Biochemist: The target is a bacterial DUF1844 domain-containing protein: MNRPLDLRDLVALLVTQALVALGELPDPRSNQQQMDLDAARLAIDLLDVLEQRTRAARSDEEERILLGSLAELRLAYVRVRDAASSAPQPSEGMRG

The starting nanobody, numbered sequentially along its chain, is: EVQLVESGGGLVQAGGSLRLSCVASGITLGDSLNAWYRQPPGNERDWVATIFSVLLFYADSVKGRFTVSRDNAKNTLYLQMNSLEPEDTATYYCWDRKNSIWGQGTLVTVSS

The two are predicted to dock like this:
Amino acid sequence: MNRPLDLRDLVALLVTQALVALGELPDPRSNQQQMDLDAARLAIDLLDVLEQRTRAARSDEEERILLGSLAELRLAYVRVRDAASSAPQPSEGMRG
Amino acid sequence: EVQLVESGGGLVQAGGSLRLSCVASGITLGDSLNAWYRQPPGNERDWVATIFSVLLFYADSVKGRFTVSRDNAKNTLYLQMNSLEPEDTATYYCWDRKNSIWGQGTLVTVSS
Repeated sequence: MNRPLDLRDLVALLVTQALVALGELPDPRSNQQQMDLDAARLAIDLLDVLEQRTRAARSDEEERILLGSLAELRLAYVRVRDAASSAPQPSEGMRG
Repeated sequence: EVQLVESGGGLVQAGGSLRLSCVASGITLGDSLNAWYRQPPGNERDWVATIFSVLLFYADSVKGRFTVSRDNAKNTLYLQMNSLEPEDTATYYCWDRKNSIWGQGTLVTVSS
């Protein structure tokens, strides 16, 4: 990291958390890949907040990364959710 | 015909380099999530690197040595592997999130 932190670093952090929660990346500390769709939605919602609150103060590159990542994460969320929808989950007798 | 086909594996001495390719056909890789995984002999499949939009992610064990990239004109995902170590020995697999498909794998053997 040879430059001051900026919006791209916040986006990367939240994208990382979303991808971990989607089971697409392992947690860097535990090396475990587990899906947690509630955590994935939370990370995506936080990115949405970040997008809304930074509209007036983004470079073109920051904007491209933020909007592109949000679009792709929303698509990934739906695909992961839909792939899991056929499996009886531990929640069959429990609502979460 | 939808498939991912990895190539570029082989036998290499420690310290050497290899470049793996994963050619997609019947689908377009685009800006979606693509990844490299590896399965060392007798072990579980481990994550290596991911490209998602313009963001790149690497396992700690390969940071600084491996580079993932994607050439959308060639519909190909790449893994450049430098400074290879014997613990990098594994079958390497390409993953596409959009279509939920794996490649068949390419074997990399790093001798001491």

Every structure and binding outcome discussed here is computationally predicted rather than measured.

What does changing the nanobody's arginine 97 to lysine, in CDR3, do?

Structural biologist: Predicted affinity is lower, so Arg97 stays. Both side chains rest against the target's Glu24 and form a salt bridge with it, so the contacts do not explain the difference.

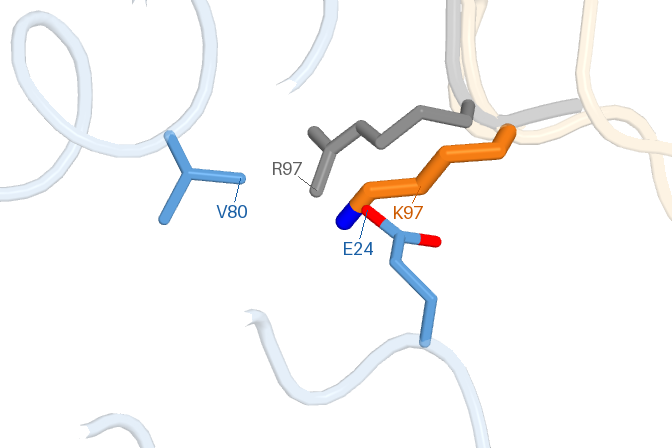
Arginine 97 to lysine, with the old side chain gray, the new one orange, and target residues Glu24 and Val80 blue. These views use one predicted model apiece and draw its polar contacts as dashes; the discussion ignores those that don't recur across predictions.

Biochemist: What about serine 32 to glycine in CDR1, with serine 53 to asparagine in CDR2?

Structural biologist: This variant is superior by the score and becomes the parent sequence. Ser53 only grazes the target's Gly68 and Ser69, whereas the longer Asn53 lies against Gly68 and hydrogen-bonds to Ser69 and the backbone of Ile65. Position 32 just brushes target Glu72 either way. Asparagine looks the likelier contributor, but neither mutation is tested alone.

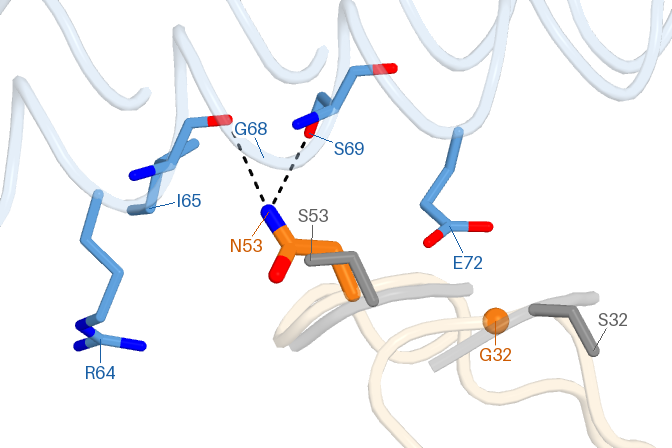
Serine 53 to asparagine and serine 32 to glycine, with target Ile65, Gly68, Ser69 and Glu72.

Biochemist: And phenylalanine 52 to threonine in CDR2, plus lysine 98 to glutamate in CDR3?

Structural biologist: Predicted affinity is far lower. The Phe52 ring spans the target's Val15, Leu19, Ser69, Glu72 and Leu73, while threonine hardly reaches Leu19. The neighbouring Asn53 also loses its hydrogen bonds. Glu98 gains a salt bridge to target Arg79, which apparently cannot make up for uncovering that largely hydrophobic patch.

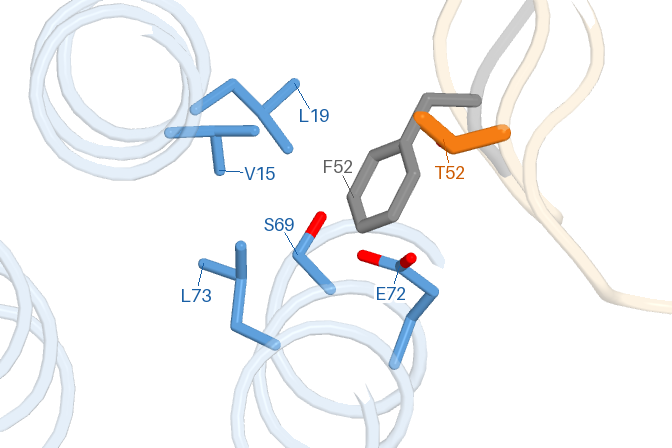
Phenylalanine 52 to threonine, with target Val15, Leu19, Ser69, Glu72 and Leu73.

Biochemist: How does threonine 50 to valine in CDR2 fare alongside tryptophan 95 to serine in CDR3?

Structural biologist: The pair is inferior by the score. Valine sits against target Leu25 as threonine does, and neither residue at 95 keeps a consistent target contact. The nanobody's Arg97 even gains a backbone hydrogen bond to target Arg79, so the interface offers no clear explanation.

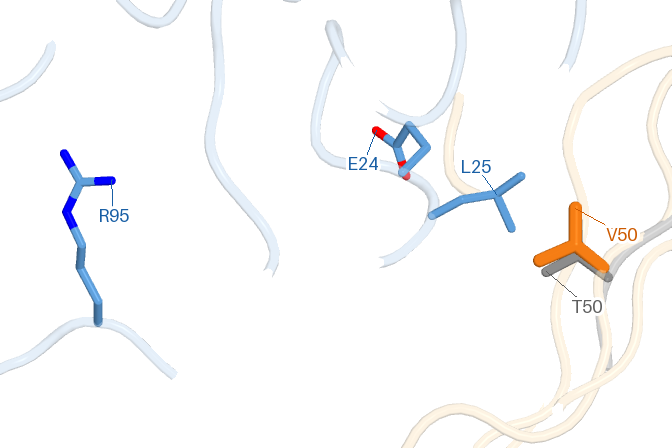
Threonine 50 to valine, with target Glu24, Leu25 and Arg95.

Biochemist: What comes of phenylalanine 57 to isoleucine in CDR2, with lysine 98 to aspartate?

Structural biologist: A much lower predicted affinity. Phe57 covers the target's Thr16, Leu19 and Leu25, but isoleucine retains only Thr16. Asp98 gives up a faint contact with target Arg79, and the nanobody's Asn53 loses its hydrogen bonds. Position 57 may need the ring's reach as well as its hydrophobicity, although both mutations could contribute.

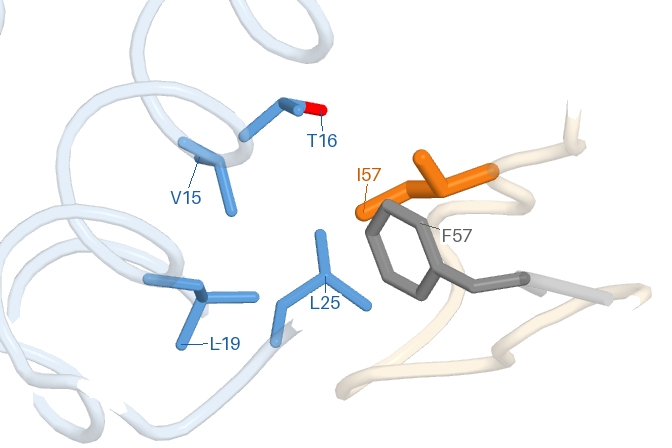
Phenylalanine 57 to isoleucine, with target Val15, Thr16, Leu19 and Leu25.

Biochemist: Suppose the mutations are asparagine 53 to histidine and phenylalanine 57 to methionine?

Structural biologist: That variant is far inferior by the score, and no reliable binding arrangement emerges. Histidine may fit poorly where asparagine hydrogen-bonds to target Ile65 and Ser69, and flexible methionine may be a poor substitute for a flat ring, but there are no contacts to check this against.

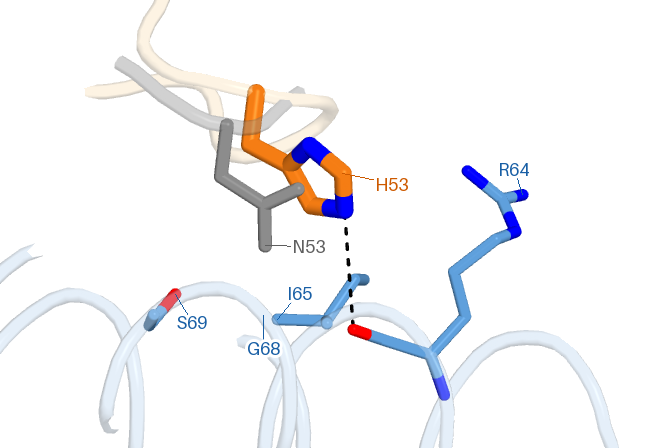
Asparagine 53 to histidine, with target Arg64, Ile65, Gly68 and Ser69.

Biochemist: What does alanine 35 to glutamine, in CDR1, do alone?

Structural biologist: Predicted affinity is sharply lower. Ala35 has no lasting contact with the target. Glutamine adds a hydrogen bond to the backbone of target Glu24, but the nanobody shifts on the surface, suggesting that the longer side chain is hard to accommodate.

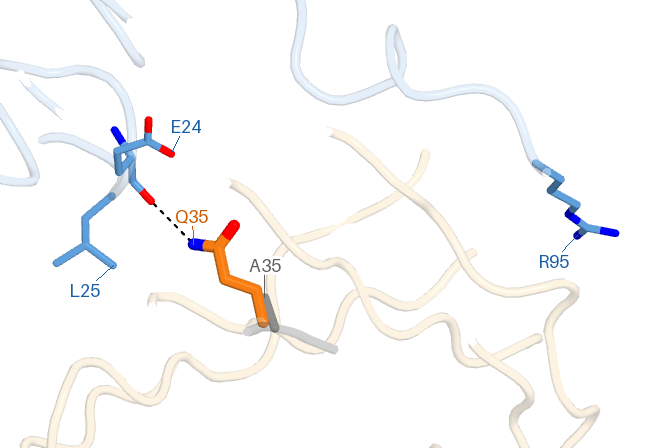
Alanine 35 to glutamine, with target Glu24, Leu25 and Arg95.

Biochemist: And leucine 33 to glutamate in CDR1, together with leucine 55 to glutamate in CDR2?

Structural biologist: By the score, this is greatly inferior. Leu33 leans on target Glu24, so glutamate there brings two negative charges together. Leu55 contacts the target's Ala12 and Val15, and Glu55 keeps only Ala12. The nanobody's Thr50 also parts from target Leu25. Repulsion and placing a charge on a nonpolar surface are both plausible costs.

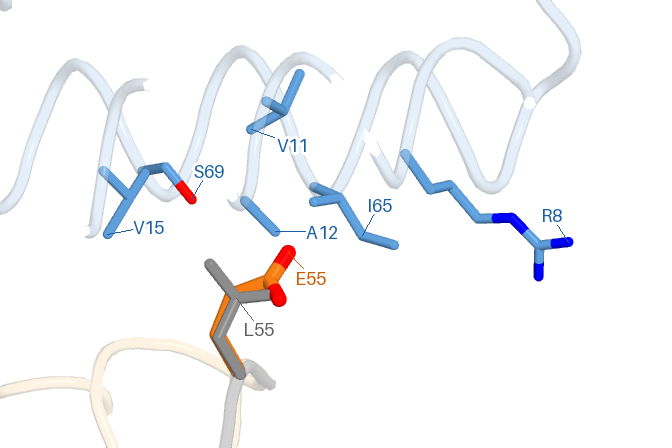
Leucine 55 to glutamate, with target Val11, Ala12, Val15 and Ile65.

Biochemist: How about alanine 35 to tryptophan?

Structural biologist: Predicted affinity ends up far lower. Unlike alanine, tryptophan presses against target Glu24 and hydrogen-bonds to its backbone, but the nanobody's Phe57 loses touch with target Thr16. Both larger residues tried at 35 add a bond yet fare badly, which suggests that space here is tight.

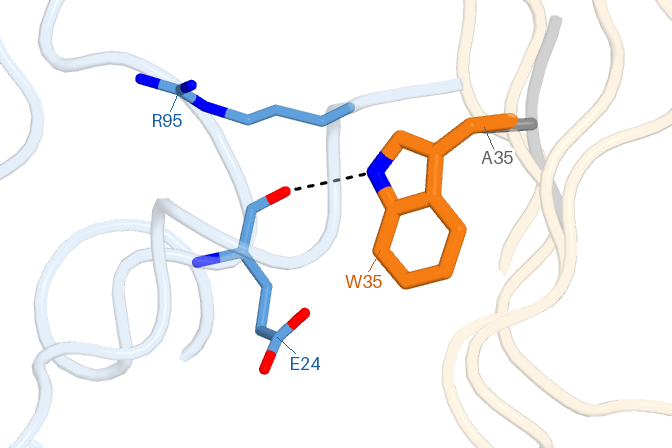
Alanine 35 to tryptophan, with target Glu24 and Arg95.

Biochemist: What happens with valine 54 to tryptophan in CDR2 and arginine 97 to tyrosine?

Structural biologist: The variant is inferior to the parent sequence by the score. Val54 contacts the target's Arg64 and Ile65, while tryptophan contacts Val11, Ala12 and Ile65. Tyr97 touches target Glu24, Ala76 and Val80 but cannot form arginine's salt bridge. The nanobody's Asn53 also loses its hold on target Ile65 and Gly68. The added nonpolar contact seems not to repay these losses.

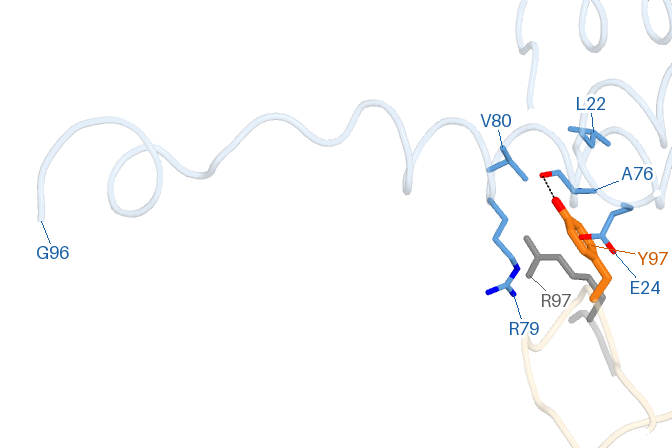
Arginine 97 to tyrosine, with target Glu24, Ala76, Arg79 and Val80.

Biochemist: And glycine 32 to lysine?

Structural biologist: It gives a lower predicted affinity. Glycine scarcely meets target Glu72, while lysine lies along it and forms a salt bridge. However, the nanobody's Asn53 comes away from target Gly68. The new ion pair may not cover the cost of immobilising a flexible side chain and stripping away its water.

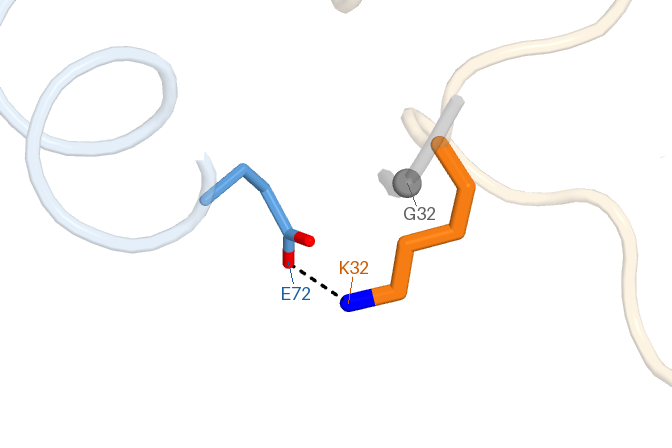
Glycine 32 to lysine, with target Glu72.

Biochemist: What if phenylalanine 57 to tryptophan accompanies arginine 97 to tyrosine?

Structural biologist: The result is far inferior by the score, and the nanobody cannot be placed with confidence. The earlier Tyr97 variant still has a defined interface, so I suspect tryptophan is too bulky for Phe57's place on target Thr16, Leu19 and Leu25. Losing the charge that pairs with target Glu24 could add to that.

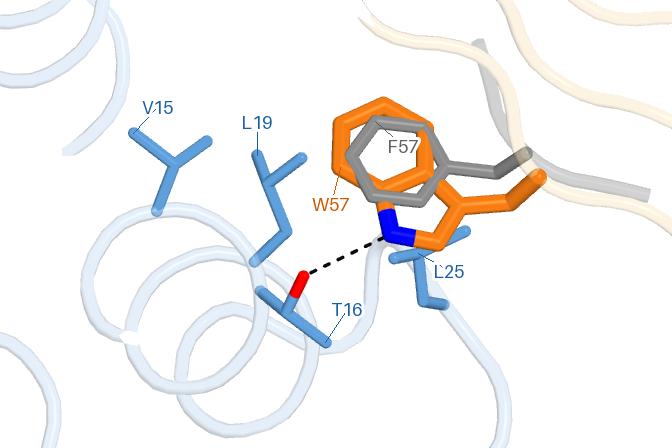
Phenylalanine 57 to tryptophan, with target Val15, Thr16, Leu19 and Leu25.

Biochemist: How do phenylalanine 52 to serine and tryptophan 95 to glutamate fare?

Structural biologist: Predicted affinity is lower. Ser52 exchanges the ring's broad packing for a hydrogen bond to target Glu72, and position 95 still has no persistent partner. The nanobody moves, and its Asn53 leaves target Ile65, Gly68 and Ser69 to bond with Glu72 too. Polar bonds seem a poor replacement for the ring, though Glu95 may share responsibility.

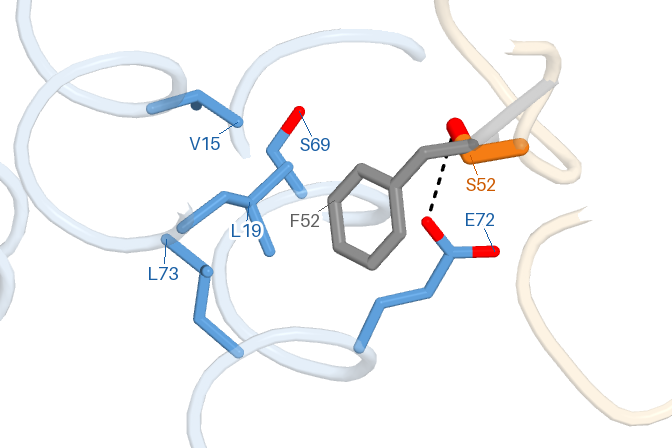
Phenylalanine 52 to serine, with target Val15, Leu19, Ser69, Glu72 and Leu73.

Biochemist: What about asparagine 53 to aspartate, with serine 100 to alanine in CDR3?

Structural biologist: Predicted affinity is higher, and both mutations enter the parent sequence. Asp53 stays against target Gly68 but drops the hydrogen bonds to Ile65 and Ser69. Neither residue at 100 engages the target consistently. Elsewhere, the nanobody's Trp95 gains a hydrogen bond to target Glu24, and its Lys98 settles against target Arg79. Its Arg97 reaches target Val80 and no longer sits near the like charge of Arg79. A better-seated CDR3 may explain the gain, but I cannot assign it to either mutation.

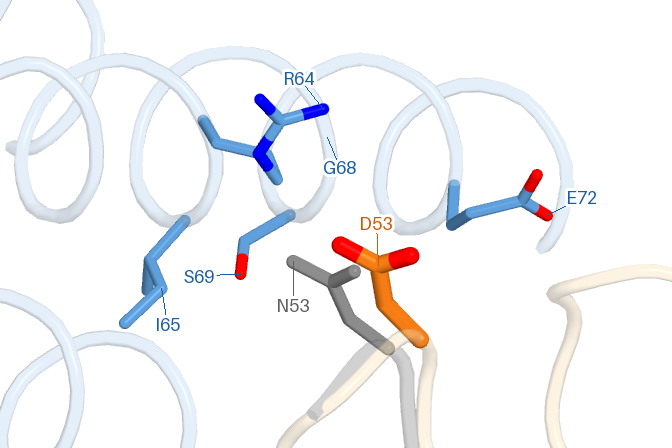
Asparagine 53 to aspartate, with target Arg64, Ile65, Gly68 and Ser69.

Biochemist: And leucine 55 to phenylalanine?

Structural biologist: This variant is superior by the score and takes over as the parent sequence. Just before the change, Leu55 contacts the target's Val15 and Ile65. Phenylalanine keeps both and adds Val11 and Ala12, so the larger ring probably covers this hydrophobic helical surface more fully. The nanobody's Lys98 also switches from target Arg79 to Leu75.

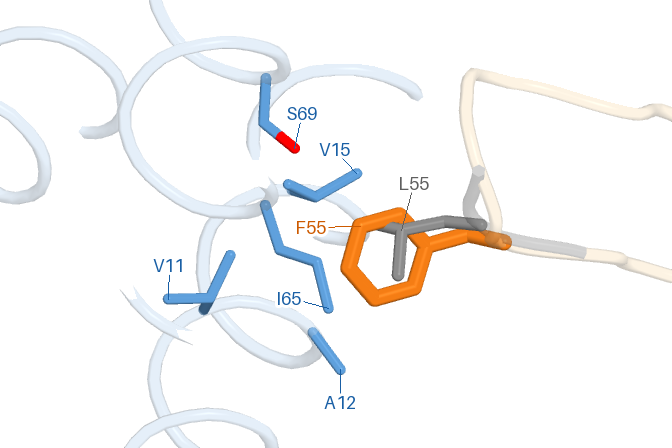
Leucine 55 to phenylalanine, with target Val11, Ala12, Val15 and Ile65.

Biochemist: What is the effect of aspartate 31 to histidine in CDR1?

Structural biologist: Predicted affinity is essentially unchanged, so the parent sequence keeps Asp31. Aspartate skims target Glu72, and histidine skims Arg64 and Glu72, as would fit a position at the rim of the interface.

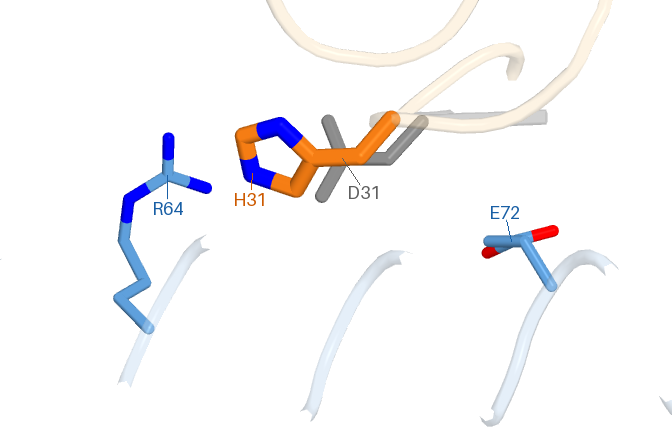
Aspartate 31 to histidine, with target Arg64 and Glu72.

Biochemist: How about phenylalanine 55 to leucine combined with phenylalanine 57 to proline?

Structural biologist: Predicted affinity is much lower, with no trustworthy model of the complex. Leu55 undoes the previous gain, but earlier parents bind in the predictions with it, so proline is the stronger suspect. It removes the ring covering target Thr16, Leu19 and Leu25 and constrains the backbone.

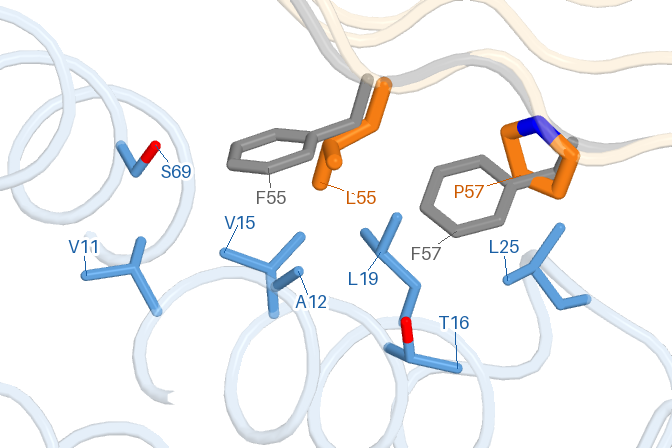
Phenylalanine 55 to leucine and phenylalanine 57 to proline, overlaid on the parent's pose, with target Val11, Ala12, Val15, Thr16, Leu19 and Leu25.

Biochemist: And leucine 33 to arginine with phenylalanine 55 to isoleucine?

Structural biologist: The score marks it as far inferior, and its position on the target is uncertain. Arginine could in principle pair with target Glu24, but the leucine it replaces also touches the target's hydrophobic Leu19. Isoleucine probably covers less of target Val11, Ala12, Val15 and Ile65 than the ring does. The two effects cannot be separated.

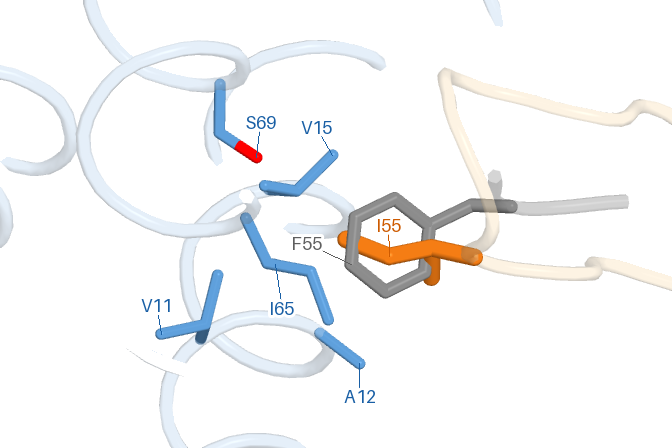
Phenylalanine 55 to isoleucine, with target Val11, Ala12, Val15 and Ile65.

Biochemist: Which design is best overall?

Structural biologist: The one carrying serine 32 to glycine, serine 53 to aspartate, leucine 55 to phenylalanine and serine 100 to alanine. Its predicted affinity is far higher than the starting nanobody's, and its interface is modelled with confidence.

Its sequence is: EVQLVESGGGLVQAGGSLRLSCVASGITLGDGLNAWYRQPPGNERDWVATIFDVFLFYADSVKGRFTVSRDNAKNTLYLQMNSLEPEDTATYYCWDRKNAIWGQGTLVTVSS

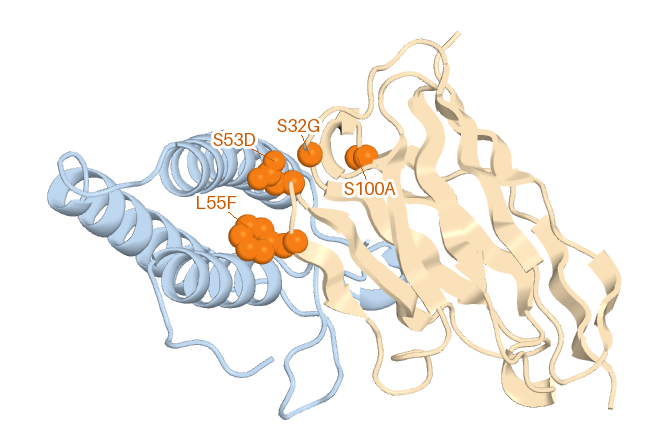
The final complex, with the target pale blue, the nanobody pale orange and side chains that differ from the start as orange spheres.

Biochemist: So what does this target want from a binder?

Structural biologist: The predictions favor a CDR2 that lays phenylalanine rings across the target's hydrophobic surface. Phe52 covers target Val15, Leu19, Ser69, Glu72 and Leu73. Phe55 covers target Val11, Ala12, Val15 and Ile65, and is the only gain traced to a single mutation. Phe57 covers target Thr16, Leu19 and Leu25. Between the rings, Val54 touches target Ile65, and Asp53 forms a salt bridge with target Arg64 in the final model.

At the target's Glu24, they favor arginine over lysine at nanobody position 97, with a hydrogen bond from Trp95 and nonpolar contact from Leu33. The framework takes part too, with Trp47 on target Leu25 and Pro26, and Tyr37 hydrogen-bonded to target Gln33.

They disfavor enlarging the nanobody's Ala35 or putting lysine at 32. On evidence from paired mutations, they also disfavor charges at 33 and 55, small polar residues at 52, and replacing Phe57. An extra hydrogen bond or salt bridge seems to help little when existing packing is lost along the way.